# Minibinder variants against an archaeal MoaD/ThiS family protein

Target, a MoaD/ThiS family protein from Archaea: MKIKVKILSGGVKEQNLDVTSESTYEEVLESLHINPEIVLVFRGGNPVPLDEKVTPDNVEILRVVTGG

Starting minibinder, 92 residues: GEVRFRVIPGSAVNVTLPRDIPIRVQAVRHIRKGRPRTKVLVQAREGDGEFEALLVLVGGSKEVRVSPRVRVRARYDEETRTVEVIARVLPQ

In silico complex, binder last:
Amino acid sequence: MKIKVKILSGGVKEQNLDVTSESTYEEVLESLHINPEIVLVFRGGNPVPLDEKVTPDNVEILRVVTGG
Amino acid sequence: GEVRFRVIPGSAVNVTLPRDIPIRVQAVRHIRKGRPRTKVLVQAREGDGEFEALLVLVGGSKEVRVSPRVRVRARYDEETRTVEVIARVLPQ
């Protein structure tokens, strides 16, 4: 299936991905070389559990830099 | 001045703290490497500044300074299955 991923990390980068229906959001993040510990994935404006299987919906990946 | 509230994982809460400081708190809970963890994103708007912090709860409570005046403590409450949040406005 194809999903569009919007990566928010000071700028906006959009990327189309071809993923299997068995992939989790954590696995997608790892394939993009994104550390899952420092991001949130949003679907329809709500945060999504990373161990949930990917749906054919577009998502936003927010990278959070916490001071200290 | 402090404010206490709860956030259901998968949802968000908007709260205005003392001294008219709006914050938004979002939580999500998932299993990673065989252990449950809860991520809590806190966003604060203080004057013209926007600040954010991410707490990752693997057990117990954690506290973070979100902005110059805003400090937040959070823990996941197993009994209610919600995140308890305590937000404080620090003196200047």

The site on the target combined hydrophobic strand residues (V39, L40, F42, L62, V64) with the loops P36–I38 and P47–D51 and the tail T66–G68. Target E26, E37 and D51 supplied negative charge. The starting binder faced this surface with strands 3, 4 and 5. All complexes described here were modeled, and the binding outcomes drawn from them are predictions, not measurements.

## V28S + H30S

V28S + H30S was predicted to be damaging relative to the starting design. On binder strand 3, V28 had rested against target P47, V48 and P49, whereas serine made only a hydrogen bond to the V48 backbone. Binder position 30 kept target P49 but exchanged L50 for D51. Reduced nonpolar cover of this loop probably explained the decline, and the start remained the current lead.

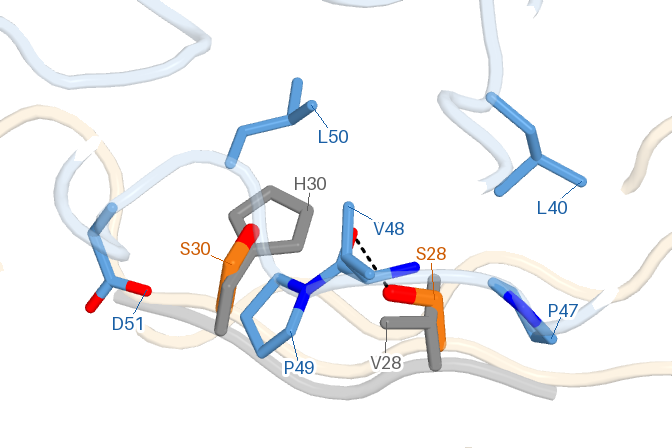
V28S + H30S beside target P47–D51, with old side chains gray, new ones orange and target residues blue. These views use one predicted model apiece and draw its polar contacts as dashes; the description keeps to bonds found in a majority of the models.

## R32E

The charge reversal R32E was predicted to be neutral. It removed salt bridges from strand 3 to target E26 and E37, and binder R37 also lost its bridge to E37. New contacts may have compensated, including a hydrogen bond from the glutamate to the target E37 backbone and packing of binder L41 against target L62. The mutation was not kept.

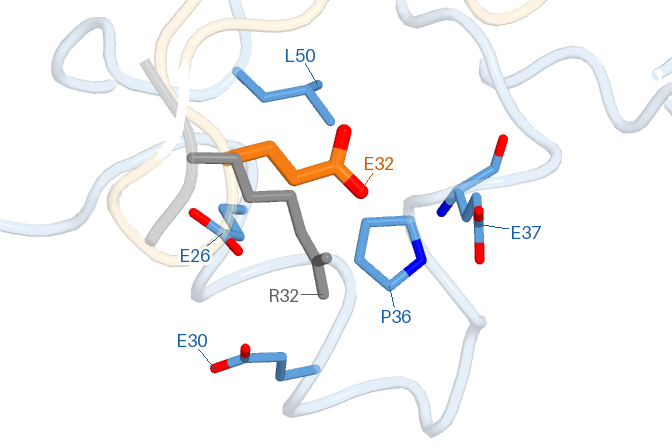
R32E with target E26, P36 and E37.

## G10L + K39F

Computed binding fell sharply with G10L + K39F. Binder G10, on strand 2, had only grazed target N46 and P47, while K39, on strand 4, had hydrogen-bonded to the backbone of target P36 and V39. Phenylalanine cannot make those bonds, but the candidate could not be placed reliably on the target, so the cause stayed uncertain.

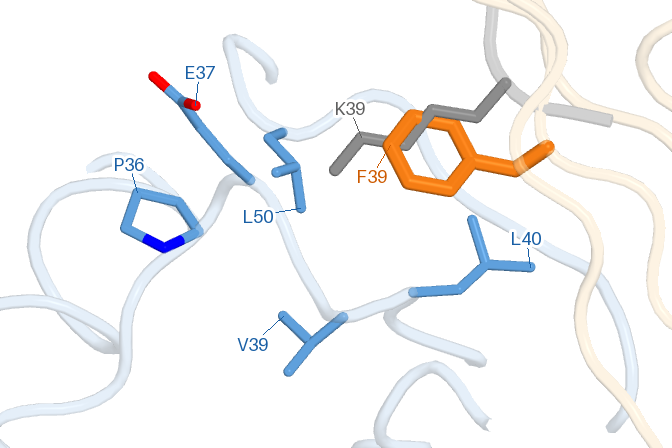
K39F with target P36, E37, V39 and L40.

## H30Y

H30Y was predicted to be beneficial, and this candidate became the current lead. Like histidine, the tyrosine lay against target P49 and L50, while elsewhere binder A53 gained contact with target T66. The larger ring may have covered the same nonpolar patch more fully.

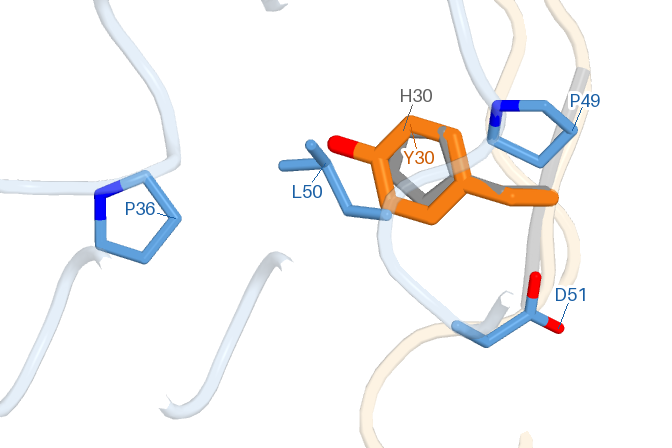
H30Y with target P49, L50 and D51.

## Q26T + R37V

Computed binding went up with Q26T + R37V, and both were carried forward. On strand 3, threonine kept the contact with target F42 and added P47. On strand 4, valine gave up the arginine's salt bridge to target E37 and made no lasting contact. Both new residues are β-branched and may have steadied their strands, though their effects were not separated.

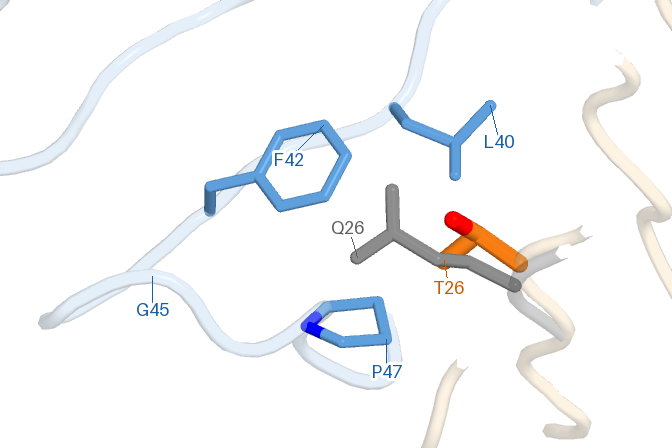
Q26T with target F42 and P47.

## V56Y

V56Y, on strand 5, was predicted to be advantageous and joined the current lead. Valine had scarcely reached target E37. Tyrosine packed against it and formed a backbone-to-backbone hydrogen bond with target G68, while binder L54 gained contact with target V39. The gain plausibly came from holding the target's loop and tail at once.

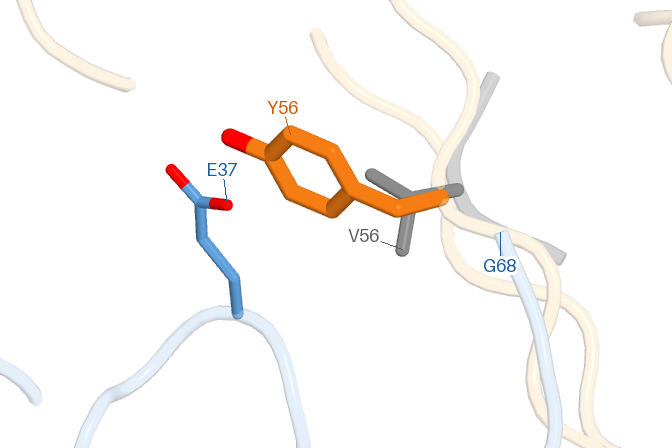
V56Y with target E37 and G68.

## R32K + L54N

R32K + L54N was predicted to be strongly deleterious. Lysine retained the salt bridge to target E26 but not to E37. On strand 5, L54 had nestled among target I38, V39, L40 and V64, with backbone hydrogen bonds to T66 and G68. Asparagine kept only V64 and bonded to the target E37 backbone instead. Since binder position 32 had earlier tolerated glutamate, losing the hydrophobic leucine was the likelier cause.

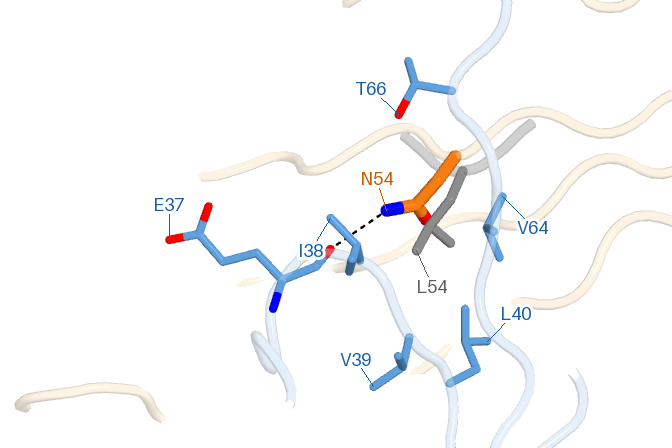
L54N with target E37–L40, V64 and T66.

## Y30F

Computed binding went down with Y30F. In the current lead, binder Y30 touched target P49, L50 and D51, and phenylalanine lost D51. The two side chains differ only by a hydroxyl, which suggests that this group helped the ring reach the polar end of the loop.

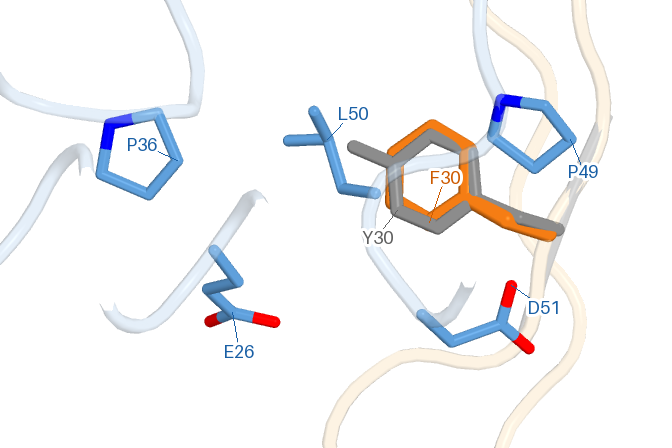
Y30F with target P49, L50 and D51.

## I31H + E52Y

The candidate I31H + E52Y was predicted to be damaging. Binder position 31 kept its backbone hydrogen bond to target D51. On strand 5, E52 had packed against target V64, but tyrosine merely brushed V64 and V65. Either that looser fit or the loss of a strand-favoring isoleucine could have been responsible.

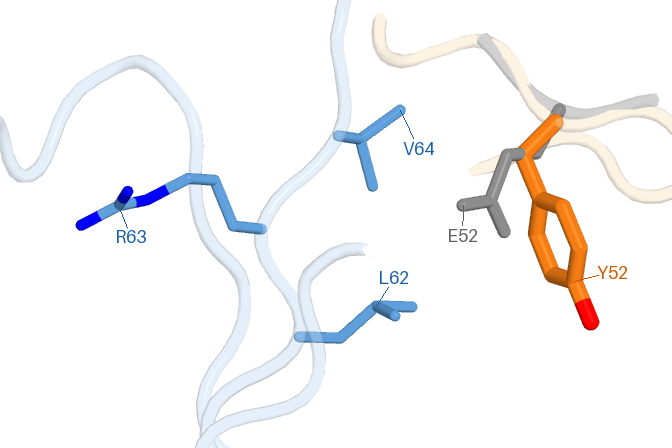
E52Y with target L62, R63 and V64.

## K39Y + K62L

With K39Y + K62L, computed binding dropped steeply. The mutations replaced the lysine that bonded to the backbone of target P36 and V39 and a strand 6 lysine that touched target G68. No dependable model of the complex emerged. The resemblance to the K39F candidate suggested that aromatic rings suited binder position 39 poorly, although neither was tested alone.

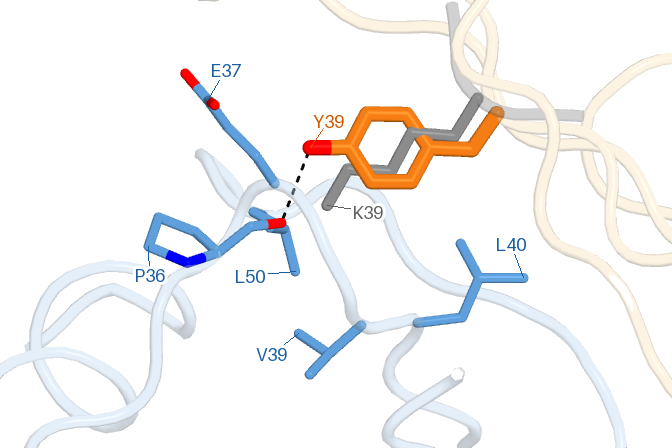
K39Y with target P36, E37, V39 and L40.

## L54Y

L54Y was predicted to be deleterious. Tyrosine contacted target L40, V64 and T66 and hydrogen-bonded to the E37 backbone, but lost I38, V39 and the backbone bonds to the tail. Binder K39, L41 and E52 also lost their packing with target L40, L62 and V64, respectively. The ring was probably too bulky for the leucine's place and disturbed its neighbors.

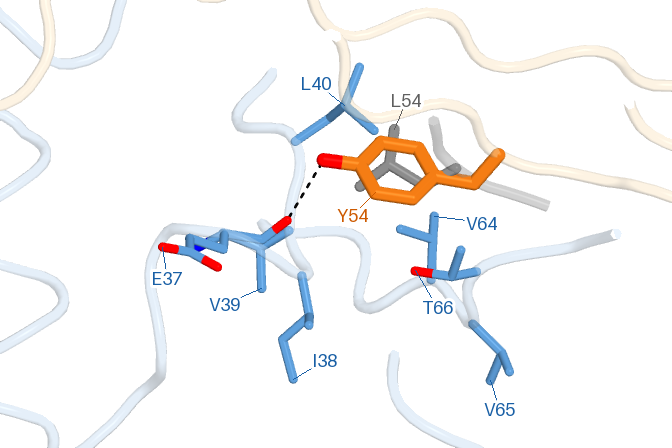
L54Y with target E37–L40 and V64–T66.

## G10Y + R65K

A large fall in computed binding followed G10Y + R65K. Unlike glycine, tyrosine packed against target P47, V48 and P49. However, binder T26 lost target F42 and P47, and binder V28 traded target V48 for L40, as if the ring had crowded strand 3. On binder strand 6, position 65 lost a faint contact with target T66. Either mutation could have contributed.

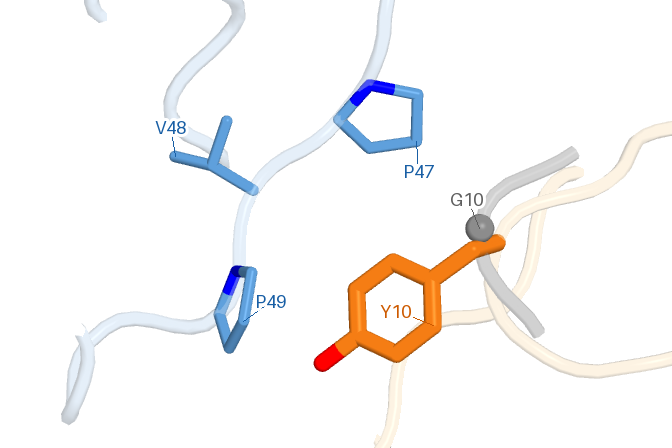
G10Y with target P47, V48 and P49.

## R32N + L54Y

R32N + L54Y was predicted to be severely damaging. Tyrosine reproduced the contact losses of L54Y alone, while asparagine gave up the salt bridges to target E26 and E37. The deeper decline suggested that binder R32 did matter, at least once packing around position 54 was impaired.

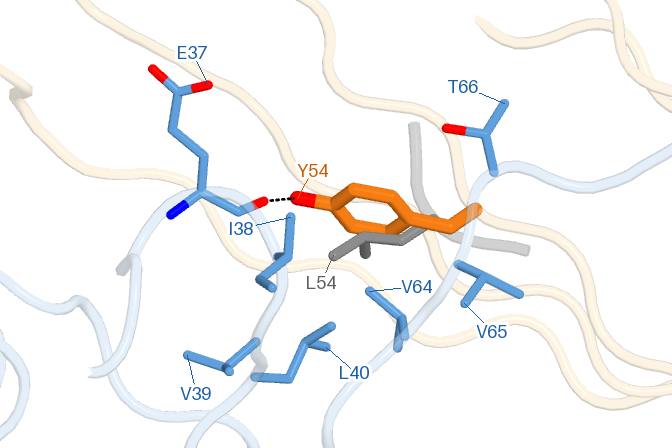
L54Y in this candidate, with target E37–L40 and V64–T66.

## Y30H + I31K

Y30H + I31K lowered computed binding. Histidine kept target P49 and L50 but lost D51, and binder L54 lost target V39. Lysine preserved the backbone bond from binder position 31 to target D51. The result fitted the earlier preference for tyrosine over histidine, though I31K may have added to it.

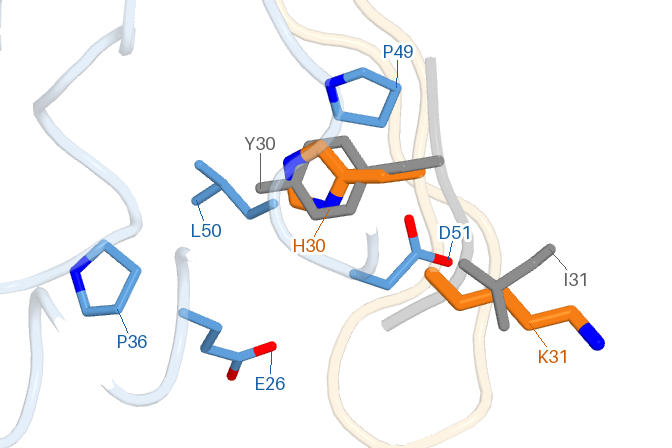
Y30H + I31K with target P49, L50 and D51.

## K39Q + L57I

K39Q + L57I was predicted to be advantageous, and both entered the current lead. Glutamine kept the lysine's hydrogen bonds to the backbone of target P36 and V39, added one to the E37 backbone, and still touched L40. An amide can both donate and accept hydrogen bonds, which may suit this exposed backbone. Position 57, on binder strand 5, made no steady target contact before or after, but an indirect benefit could not be excluded.

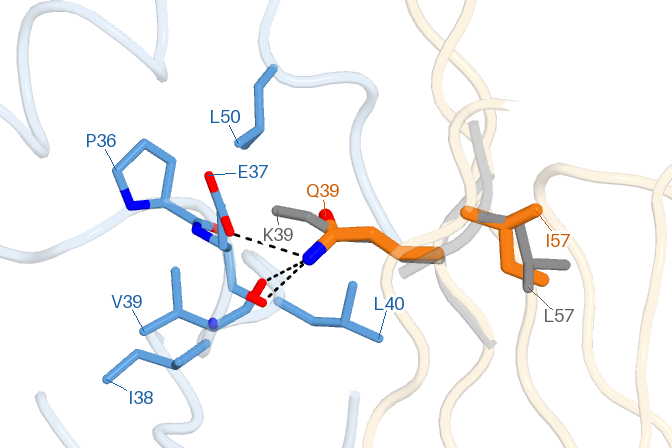
K39Q + L57I with target P36–L40.

## L55Y + R65K

Computed binding went far down with L55Y + R65K. On strand 5, position 55 lost a marginal contact with target G68, while binder position 65 went from skimming target T66 to skimming G67. Binder Q39 lost its bond to target E37, and binder A53 lost target T66. These modest changes did not clearly explain so large a drop. R65K had now appeared in two strongly disfavored candidates, though never alone.

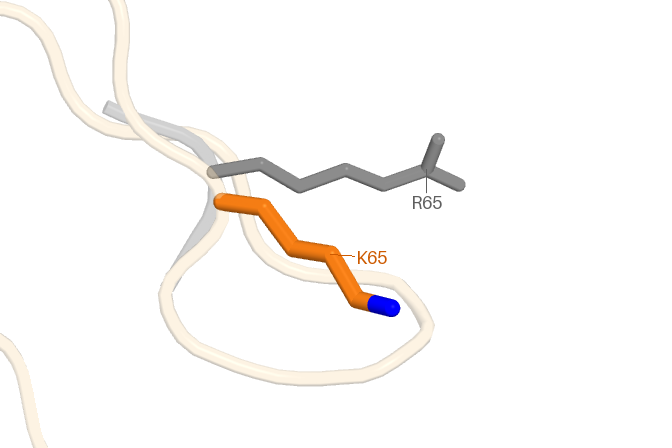
R65K, with no target residue near enough to be drawn.

## E52K

E52K was predicted to be tolerated, with no clear change, so the current lead stood. Lysine lay against target L62, where glutamate had lain against V64. Both partners are nonpolar, so the sign of the charge probably mattered little.

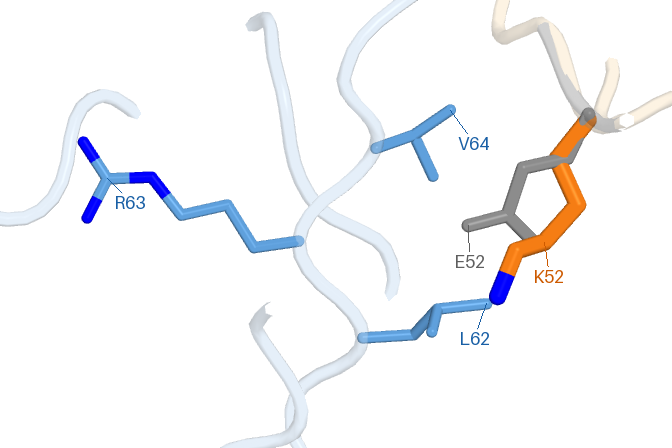
E52K with target L62, R63 and V64.

## The final design

The best design carried Q26T + H30Y + R37V + K39Q + V56Y + L57I. It was predicted to bind far better than the start, with a confidently modeled interface.

Final sequence: GEVRFRVIPGSAVNVTLPRDIPIRVTAVRYIRKGRPVTQVLVQAREGDGEFEALLYIVGGSKEVRVSPRVRVRARYDEETRTVEVIARVLPQ

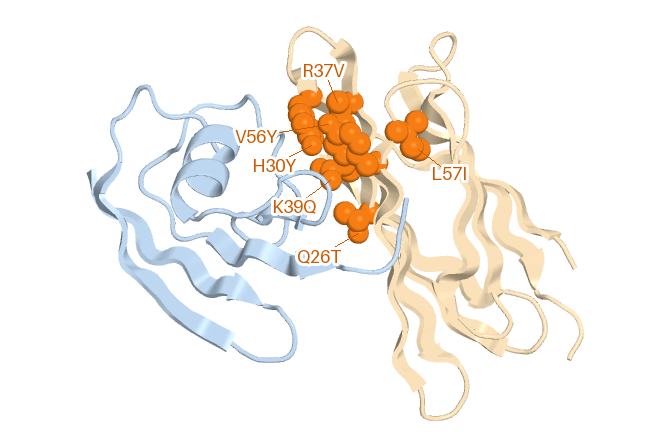
The final complex, with the target pale blue, the binder pale orange and side chains that differ from the start as orange spheres.

## What this target wants from a binder

The predictions favored leucine at binder position 54, fitted against target I38, V39, L40 and V64, with the backbones of binder L54 and Y56 bonded to the target's tail. Tyrosine was preferred at position 56, against target E37, and at position 30, where it outranked histidine and phenylalanine over target P49–D51. On the evidence of paired mutations, they also favored compact β-branched residues at binder positions 26 and 28, near target P47, and glutamine at 39 to bond with the target's backbone.

Charge appeared less decisive. Binder positions 32 and 52 tolerated reversal and the R37 salt bridge was dispensable, although R32N deepened the cost of L54Y. The predictions argued against asparagine or tyrosine at binder position 54 and serines at 28 and 30. Less certainly, because these were never tested singly, they disfavored aromatics at 39, 52 or 55, bulky residues at 10, and replacement of binder I31, K62 or R65.